# A nanobody against a Roadblock/LC7 family protein

The starting design was a nanobody modelled with all three CDR loops against a mostly helical face of a Roadblock/LC7 family protein from the TACK group.

Target sequence: MSVTQNVNENEEKLLNMILGEIPSSRVAIICDHEGNILWNSIRDNTTSYLTVDETKESLKRSIESWEKRDVLSEKIGKGKYAIVAYDKIKRITVPLPNNHLLFVSLEGEEFGNIQNIMTIVNWVEENMPL

Starting nanobody: EVQLVESGGGLVQTGDSLRLSCAASGSSSPPASMAWFRQAPGKQRELVARVGLLGATYYADFAKVRFTISRDTAKQTVYLQMSSLRPEDTAVYYCAVEGFSPEYWGQGTQVTVSS

Here is the predicted structure of the unmutated complex.
């Protein structure tokens, strides 16, 4: 009962950096390999399109998909990110070195947001190991 | 170890402009952000502006209209363009390198704005 969260300050800092540096970012989440939300940051006044339950189910689907993608890693290298784009938002997932999953919800038509997210993730991994 | 050298301060008149520069050395990777703070005599050091790794900016309310922060990551240098200076802008201006809070500080550069 008393132990429910992994206290990793660097993961919270990663989320805050994403929301601070990428104006189109709406929601940033880190979950464990079972889809349990560990850290959650939401931009103020953001329209909520999904319920908490819908978000959790989507995270579980992303984890299952990444498990299947990892099968190919010996042949084509480590997976970096995946994007599912909808008319209103883009949903980006990034596997983290500590077997956690980063999820970012973005709005707008910009294609550079992926590179910006990965620049931040790579900086954090290099300077504040997760 | 990071060393910071500010330049560009001086004595100016109300309404003038100044451009402050701060060069960082001694780090193998760019910092998460660079910032300008200022401290007037007898007052607490206060944030003026901050610029992040990707160029996102934040300004204190007094600075939003008159000051512009920018960063050249290749040179590890931050700039503060100050325009329409007022006597209340008189202070020592410090640059800082930040991970998620200020970690290293420069020695400061004096800006004095006369009436």
């Amino acid at each position: 009962m008393s132990v429910t969260q992994n206290v990793n300050e660097n993961e919270e800092k990663l989320l805050n950096m994403i929301l601070g540096e990428i104006p189109s970012s709406r929601v940033a989440i880190i979950c464990d390999h079972e889809g349990n939300i560990l850290w959650n940051s939401i931009r103020d006044n953001t329209t909520s399109y999904l319920t908490v339950d819908e978000t959790k189910e989507s995270l579980k689907r992303s984890i299952e998909s990444w498990e299947k993608r990892d099968v190919l890693s010996e042949k084509i290298g480590k997976g970096k990110y995946a994007i599912v784009a909808y008319d209103k938002i883009k949903r980006i997932t990034v596997p983290l070195p500590n077997n956690h999953l980063l999820f970012v919800s973005l709005e707008g038509e910009e294609f550079g947001n992926i590179q910006n997210i990965m620049t931040i993730v790579n900086w954090v991994e290099e300077n504040m190991p997760l | 170890e990071v060393q910071l050298v500010e330049s560009g301060g001086g004595l100016v008149q109300t309404g003038d402009s100044l451009r402050l520069s701060c060069a960082a050395s001694g780090s193998s990777s760019p910092p998460a952000s660079m910032a300008w703070f200022r401290q007037a005599p007898g007052k607490q050091r206060e944030l003026v502006a901050r610029v992040g790794l990707l160029g996102a900016t934040y300004y204190a309310d007094f600075a939003k209209v008159r000051f512009t922060i920018s960063r050249d990551t290749a040179k590890q240098t931050v700039y503060l363009q100050m325009s329409s200076l007022r006597p209340e802008d008189t202070a020592v201006y410090y640059c800082a390198v930040e991970g998620f809070s200020p970690e290293y500080w420069g020695q400061g550069t004096q800006v004095t704005v006369s009436s």

Residues are numbered sequentially along each chain, not by an antibody scheme. In CDR1, S29 hydrogen-bonded to target N127, while P30 and A32 met target W123. In CDR2, L53 and L54 covered target M17, N116, T119, I120 and W123, and their backbones joined that of A56 in bonding to target E21. In CDR3, F100 lay against target K13, M17, W123 and M128.

All structures and effects on binding here were computed, not measured, and reflect a structure prediction model's judgement of the interface.

## CDR2 beside target E21, with CDR1 and CDR3

Round 1 introduced S29Y and A56K into the binder, at its contacts with target N127 and E21. The variant ranked far lower than the start and had no reliable pose. Either longer side chain may have been hard to accommodate.

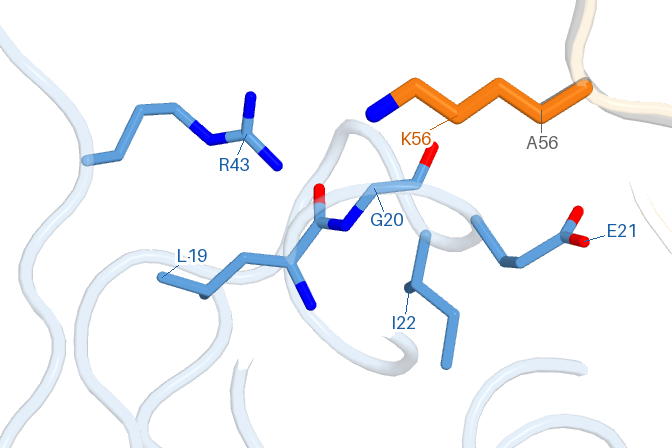
A56K overlaid on the earlier pose, with the old side chain gray, the new one orange, and target L19, G20, E21, I22 and R43 blue. These views use one predicted model apiece and draw its polar contacts as dashes; a bond that most other predictions lack is treated as absent in the text.

Round 2 paired A56T, beside target E21, with S101R, where serine had no lasting contact. The pair was expected to enhance affinity and became the working design. T56 hydrogen-bonded to both the backbone and side chain of target E21, while R101 grazed target K13. The added hydroxyl plausibly helped, though neither mutation was tested alone.

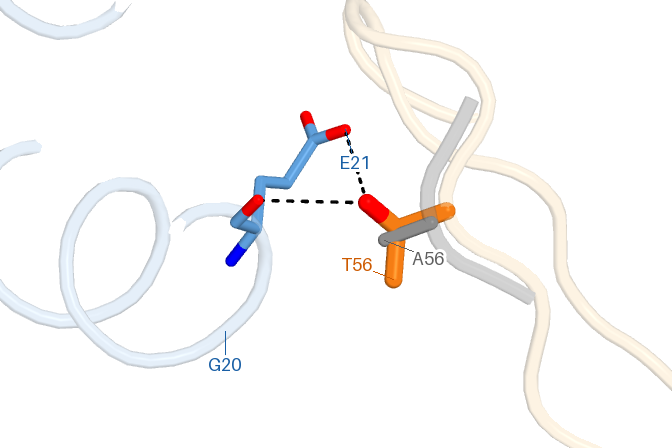
A56T with target G20 and E21.

Round 3 combined P31F and R101T, at light contacts with target W123 and K13, with the reversion T56A beside target E21. The ranking was essentially unchanged, and the working design stayed. A56 returned to its original contacts, and the light ones persisted. Either threonine's bonds mattered little or another mutation offset their loss.

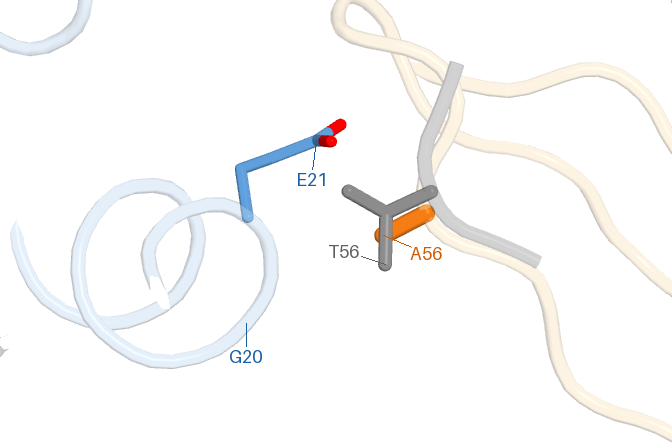
T56A with target G20 and E21.

In round 4, G52I replaced a glycine that brushed target E21, and F100R replaced a ring resting on target W123. Predicted affinity fell sharply, and no dependable pose emerged. Isoleucine may have crowded CDR2, or arginine may have been ill suited to a nonpolar patch near target K13.

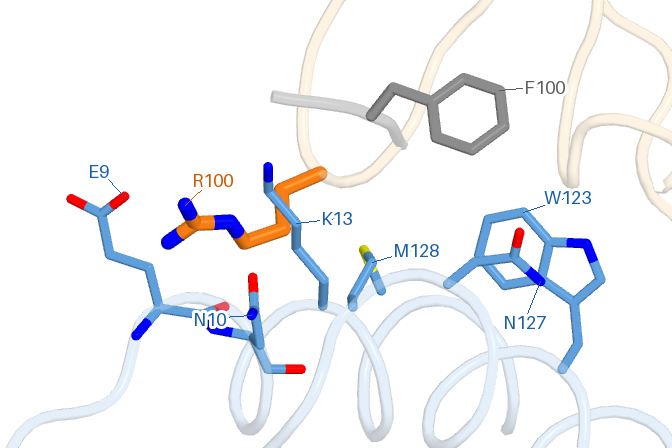
F100R overlaid on the earlier pose, with target E9, N10, K13, W123, N127 and M128.

## CDR3 near target K13 and M128, and binder position 56

Round 5 tested G99L and R101S. Both old residues skimmed target K13, and G99 also skimmed target W123 and M128. The variant ranked level with the working design and was not kept. L99 settled against target W123 and M128, but F100 lost its packing on that tryptophan and S101 made no stable contact, suggesting an even trade.

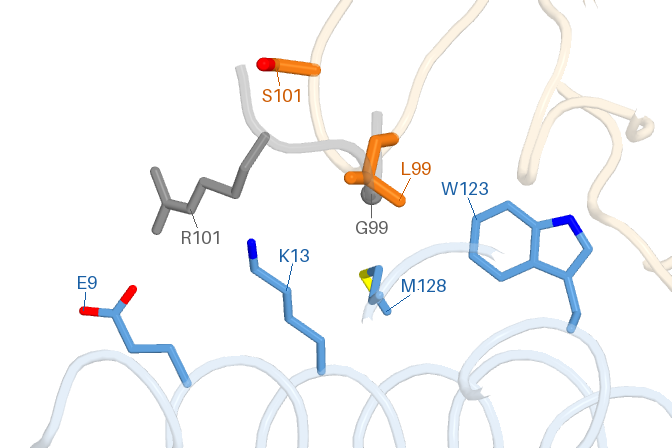
G99L and R101S with target E9, K13, W123 and M128.

Round 6 made T56Q and R101N, changing the threonine bonded to target E21 and the arginine near target K13. This variant underperformed in silico. Q56 still lay against target E21 but bonded only through its own backbone, while N101 remained marginal. Glutamine was perhaps too long to reproduce threonine's geometry.

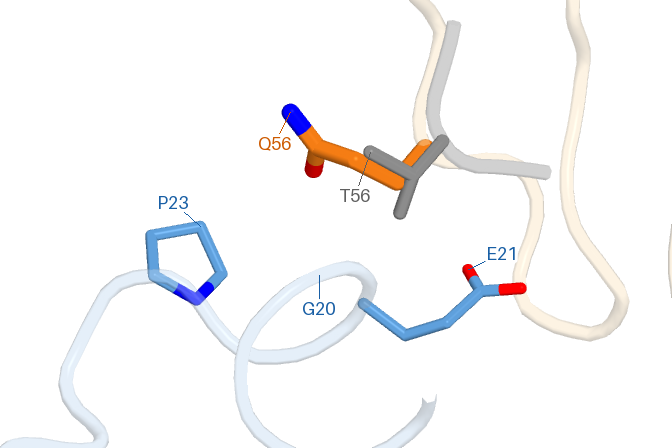
T56Q with target G20, E21 and P23.

Round 7 retried G99L, at the glycine near target K13, W123 and M128, with F100A, which removed the ring from target W123. The combination ranked higher and was carried forward. L99 made only glancing contacts, A100 rested on target M128, and binder E98 gained a salt bridge to target K13. Shifting the bulk along the loop may have let those opposite charges meet.

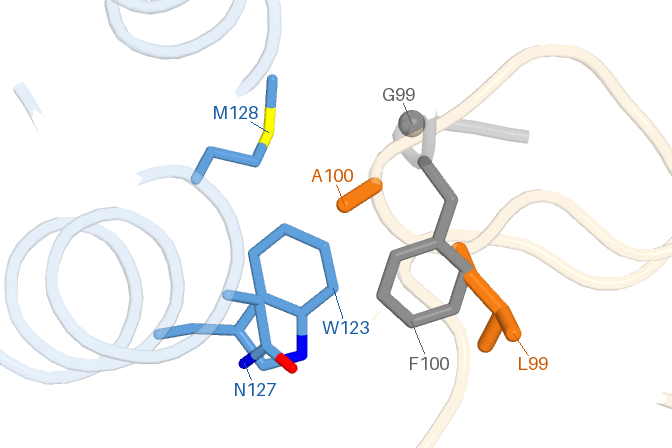
F100A and G99L with target W123, N127 and M128.

## CDR1, the CDR2 leucines and their surroundings

Round 8 brought S29D, at the hydrogen bond to target N127, and G52Y, at a faint contact with target E21. Together they were expected to reduce affinity. D29 touched target N127 without that bond and sat near target E126, probably causing charge repulsion. Y52 leaned on target E21, while T56 lost its bond to that residue's backbone.

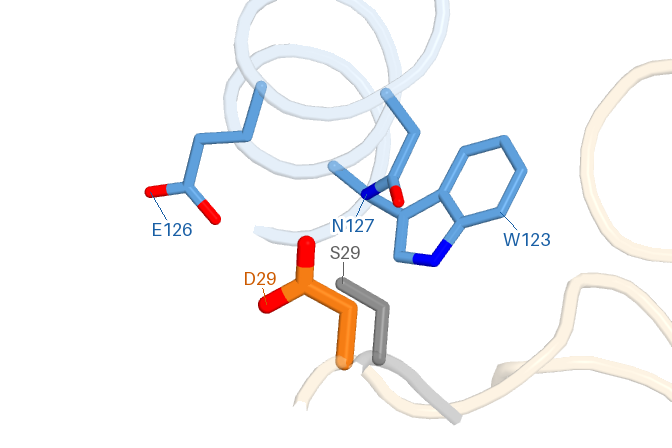
S29D with target W123, E126 and N127.

Round 9 applied L53Y and E98K. L53 had covered target M17 and W123 and bonded through its backbone to target E21; E98 had paired with target K13. The variant underperformed badly in silico and could not be placed with confidence. The charge reversal likely broke the salt bridge, and tyrosine may have overfilled the leucine's site.

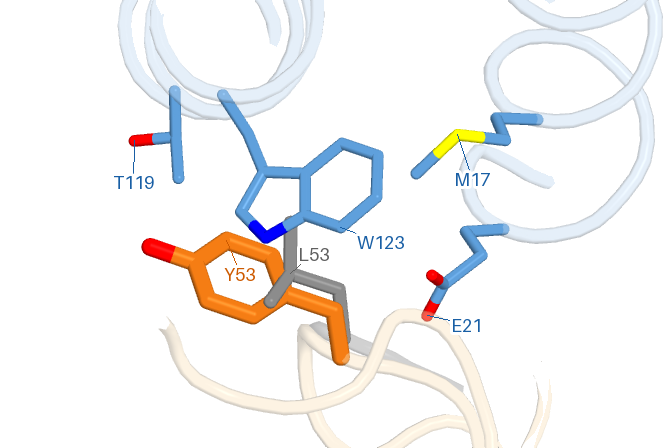
L53Y overlaid on the earlier pose, with target M17, E21, T119 and W123.

In round 10, S29R replaced the partner of target N127, and L54G removed a side chain lying against target E21, I22, N116, T119 and I120. A large loss of affinity was predicted, with no trustworthy pose. Glycine would leave that surface uncovered and loosen the loop, although the arginine may also have contributed.

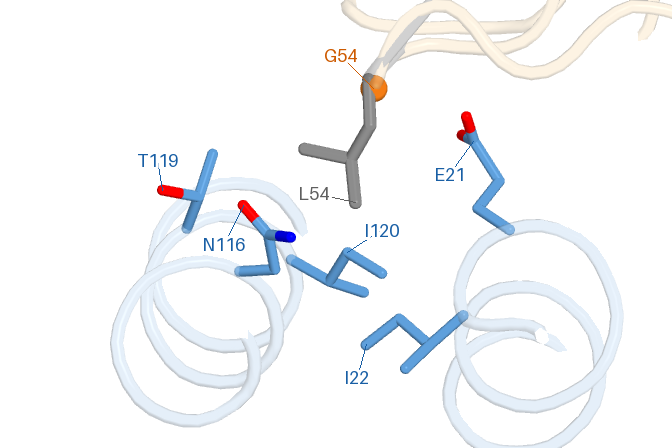
L54G overlaid on the earlier pose, with target E21, I22, N116, T119 and I120.

Round 11 combined S28T, P31F and P102D. P31 had just reached target W123, and the other two had no persistent contacts. This variant outperformed the working design in silico and replaced it. The new residues were as peripheral as the old, so their contacts did not explain the gain. Replacing two prolines may have altered how the loops settled.

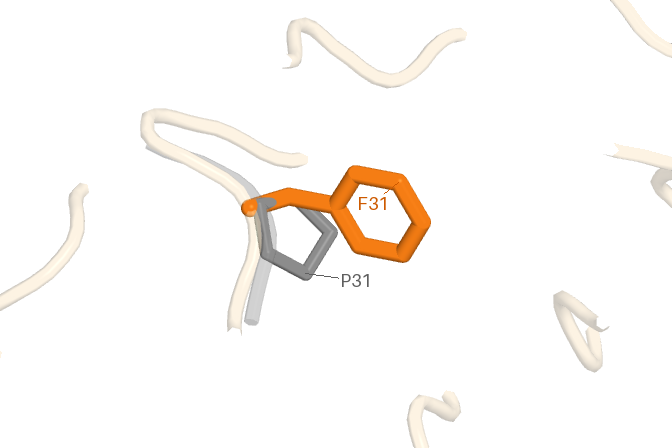
P31F, with no target residue close enough to draw.

Round 12 tried L54N, at the leucine against target E21, N116, T119 and I120, and A100T, at an alanine now loosely touching target K13, W123, N127 and M128. The ranking dropped steeply, and the pose was uncertain. As in round 10, losing the leucine's hydrophobic bulk was a likely cause, though not an isolated one.

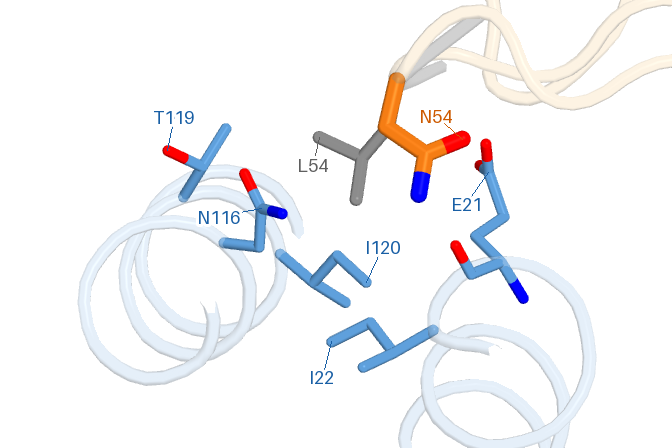
L54N overlaid on the earlier pose, with target E21, I22, N116, T119 and I120.

## The loops around target W123 and E21

Round 13 made P30L, G55R and T56F. P30 had rested on target W123, G55 had grazed target E21, and T56 had hydrogen-bonded to that glutamate. The set was expected to reduce affinity. L30 kept only its backbone bond to target W123, and F56 lay on target E21 and P23 without hydrogen bonds. A new backbone bond from R55 to target E21 and contact between L54 and target I22 apparently did not compensate.

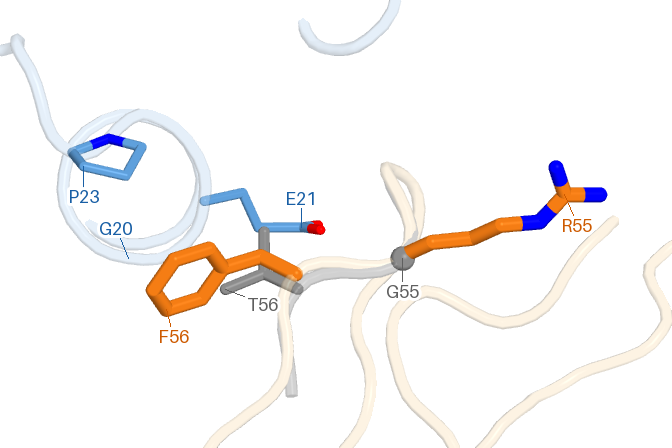
T56F and G55R with target G20, E21 and P23.

Round 14 tested Y58S, A100F and R101F. Y58 had no regular contact and A100 only light ones, whereas R101 by now lay against target E9 and M128, forming a salt bridge with the former. Predicted affinity held about steady, and the mutations were set aside. S58 stayed clear, F100 spread from target N10 and K13 across W123 to P129, and F101 met target E9, N10, K13 and P129. Broader packing may have merely balanced the lost salt bridge.

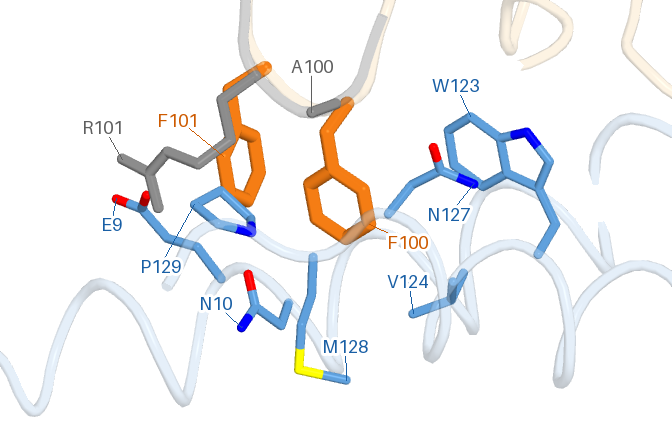
A100F and R101F with target E9, N10, W123, V124, N127, M128 and P129.

Round 15 paired P30M, at the proline on target W123, with A100K, at the alanine near target K13, W123, N127 and M128. The result ranked lower. M30 kept its backbone bond but lost the packing, K100 leaned on target N127, and L54 reached target I22. Proline's ring may fit the tryptophan better than a flexible chain, and lysine may be disfavored near target K13.

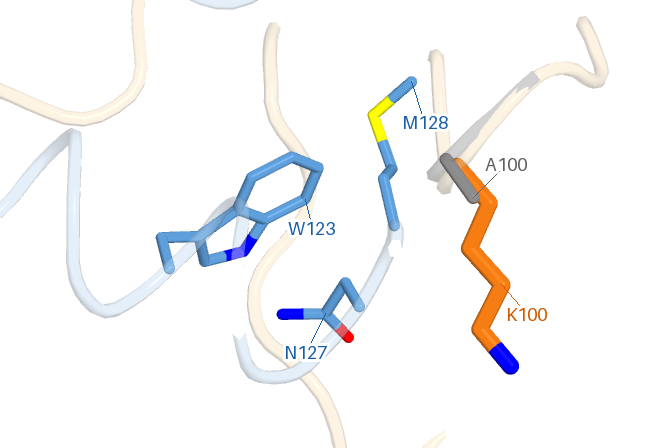
A100K with target W123, N127 and M128.

Round 16 introduced S29Y, A32W and L53Y. S29 had bonded to target N127, A32 had sat on target W123, and L53 had contacted target M17, E21, I120 and W123. The variant fell far below the working design in silico, without a credible pose. Three added aromatic side chains probably overcrowded the area around the target's tryptophan.

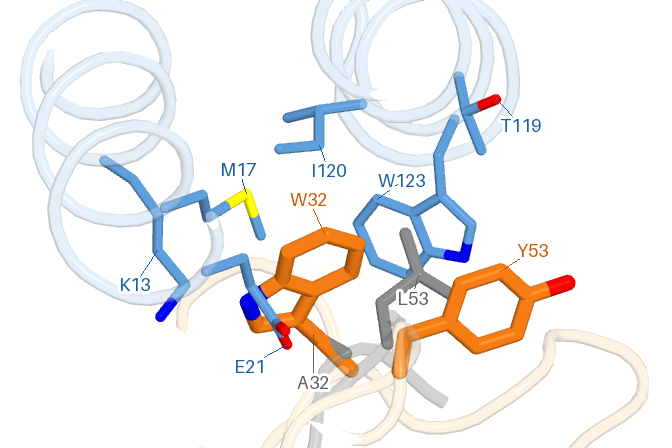
A32W and L53Y with target K13, M17, E21, T119, I120 and W123.

## The whole interface

The best design came from round 11 and carried S28T, P31F, A56T, G99L, F100A, S101R and P102D. It ranked far higher than the start, with a confidently predicted interface.

Final nanobody: EVQLVESGGGLVQTGDSLRLSCAASGSTSPFASMAWFRQAPGKQRELVARVGLLGTTYYADFAKVRFTISRDTAKQTVYLQMSSLRPEDTAVYYCAVELARDEYWGQGTQVTVSS

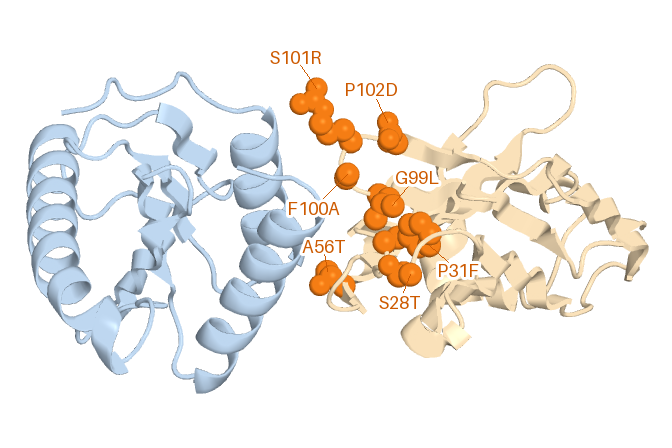
The final complex, with the target pale blue, the binder pale orange and side chains that differ from the start as orange spheres.

The predictions favored a compact hydrophobic center, with binder L53 and L54 over target M17, T119, I120 and W123, and the small P30 and A32 against that tryptophan. Around it, they favored short hydroxyl side chains (S29 for target N127, T56 for target E21) and complementary charges (E98 for target K13, R101 for target E9). Binder position 101 tolerated several substitutions, and position 100 accepted alanine or phenylalanine depending on its neighbors.

Because mutations always came in groups, the cautions are inferences. The predictions argued against added bulk at binder positions 29, 32, 52 and 53, loss of P30 or L54, long side chains at 56, an acid near target E126, and positive charge at binder positions 98 or 100.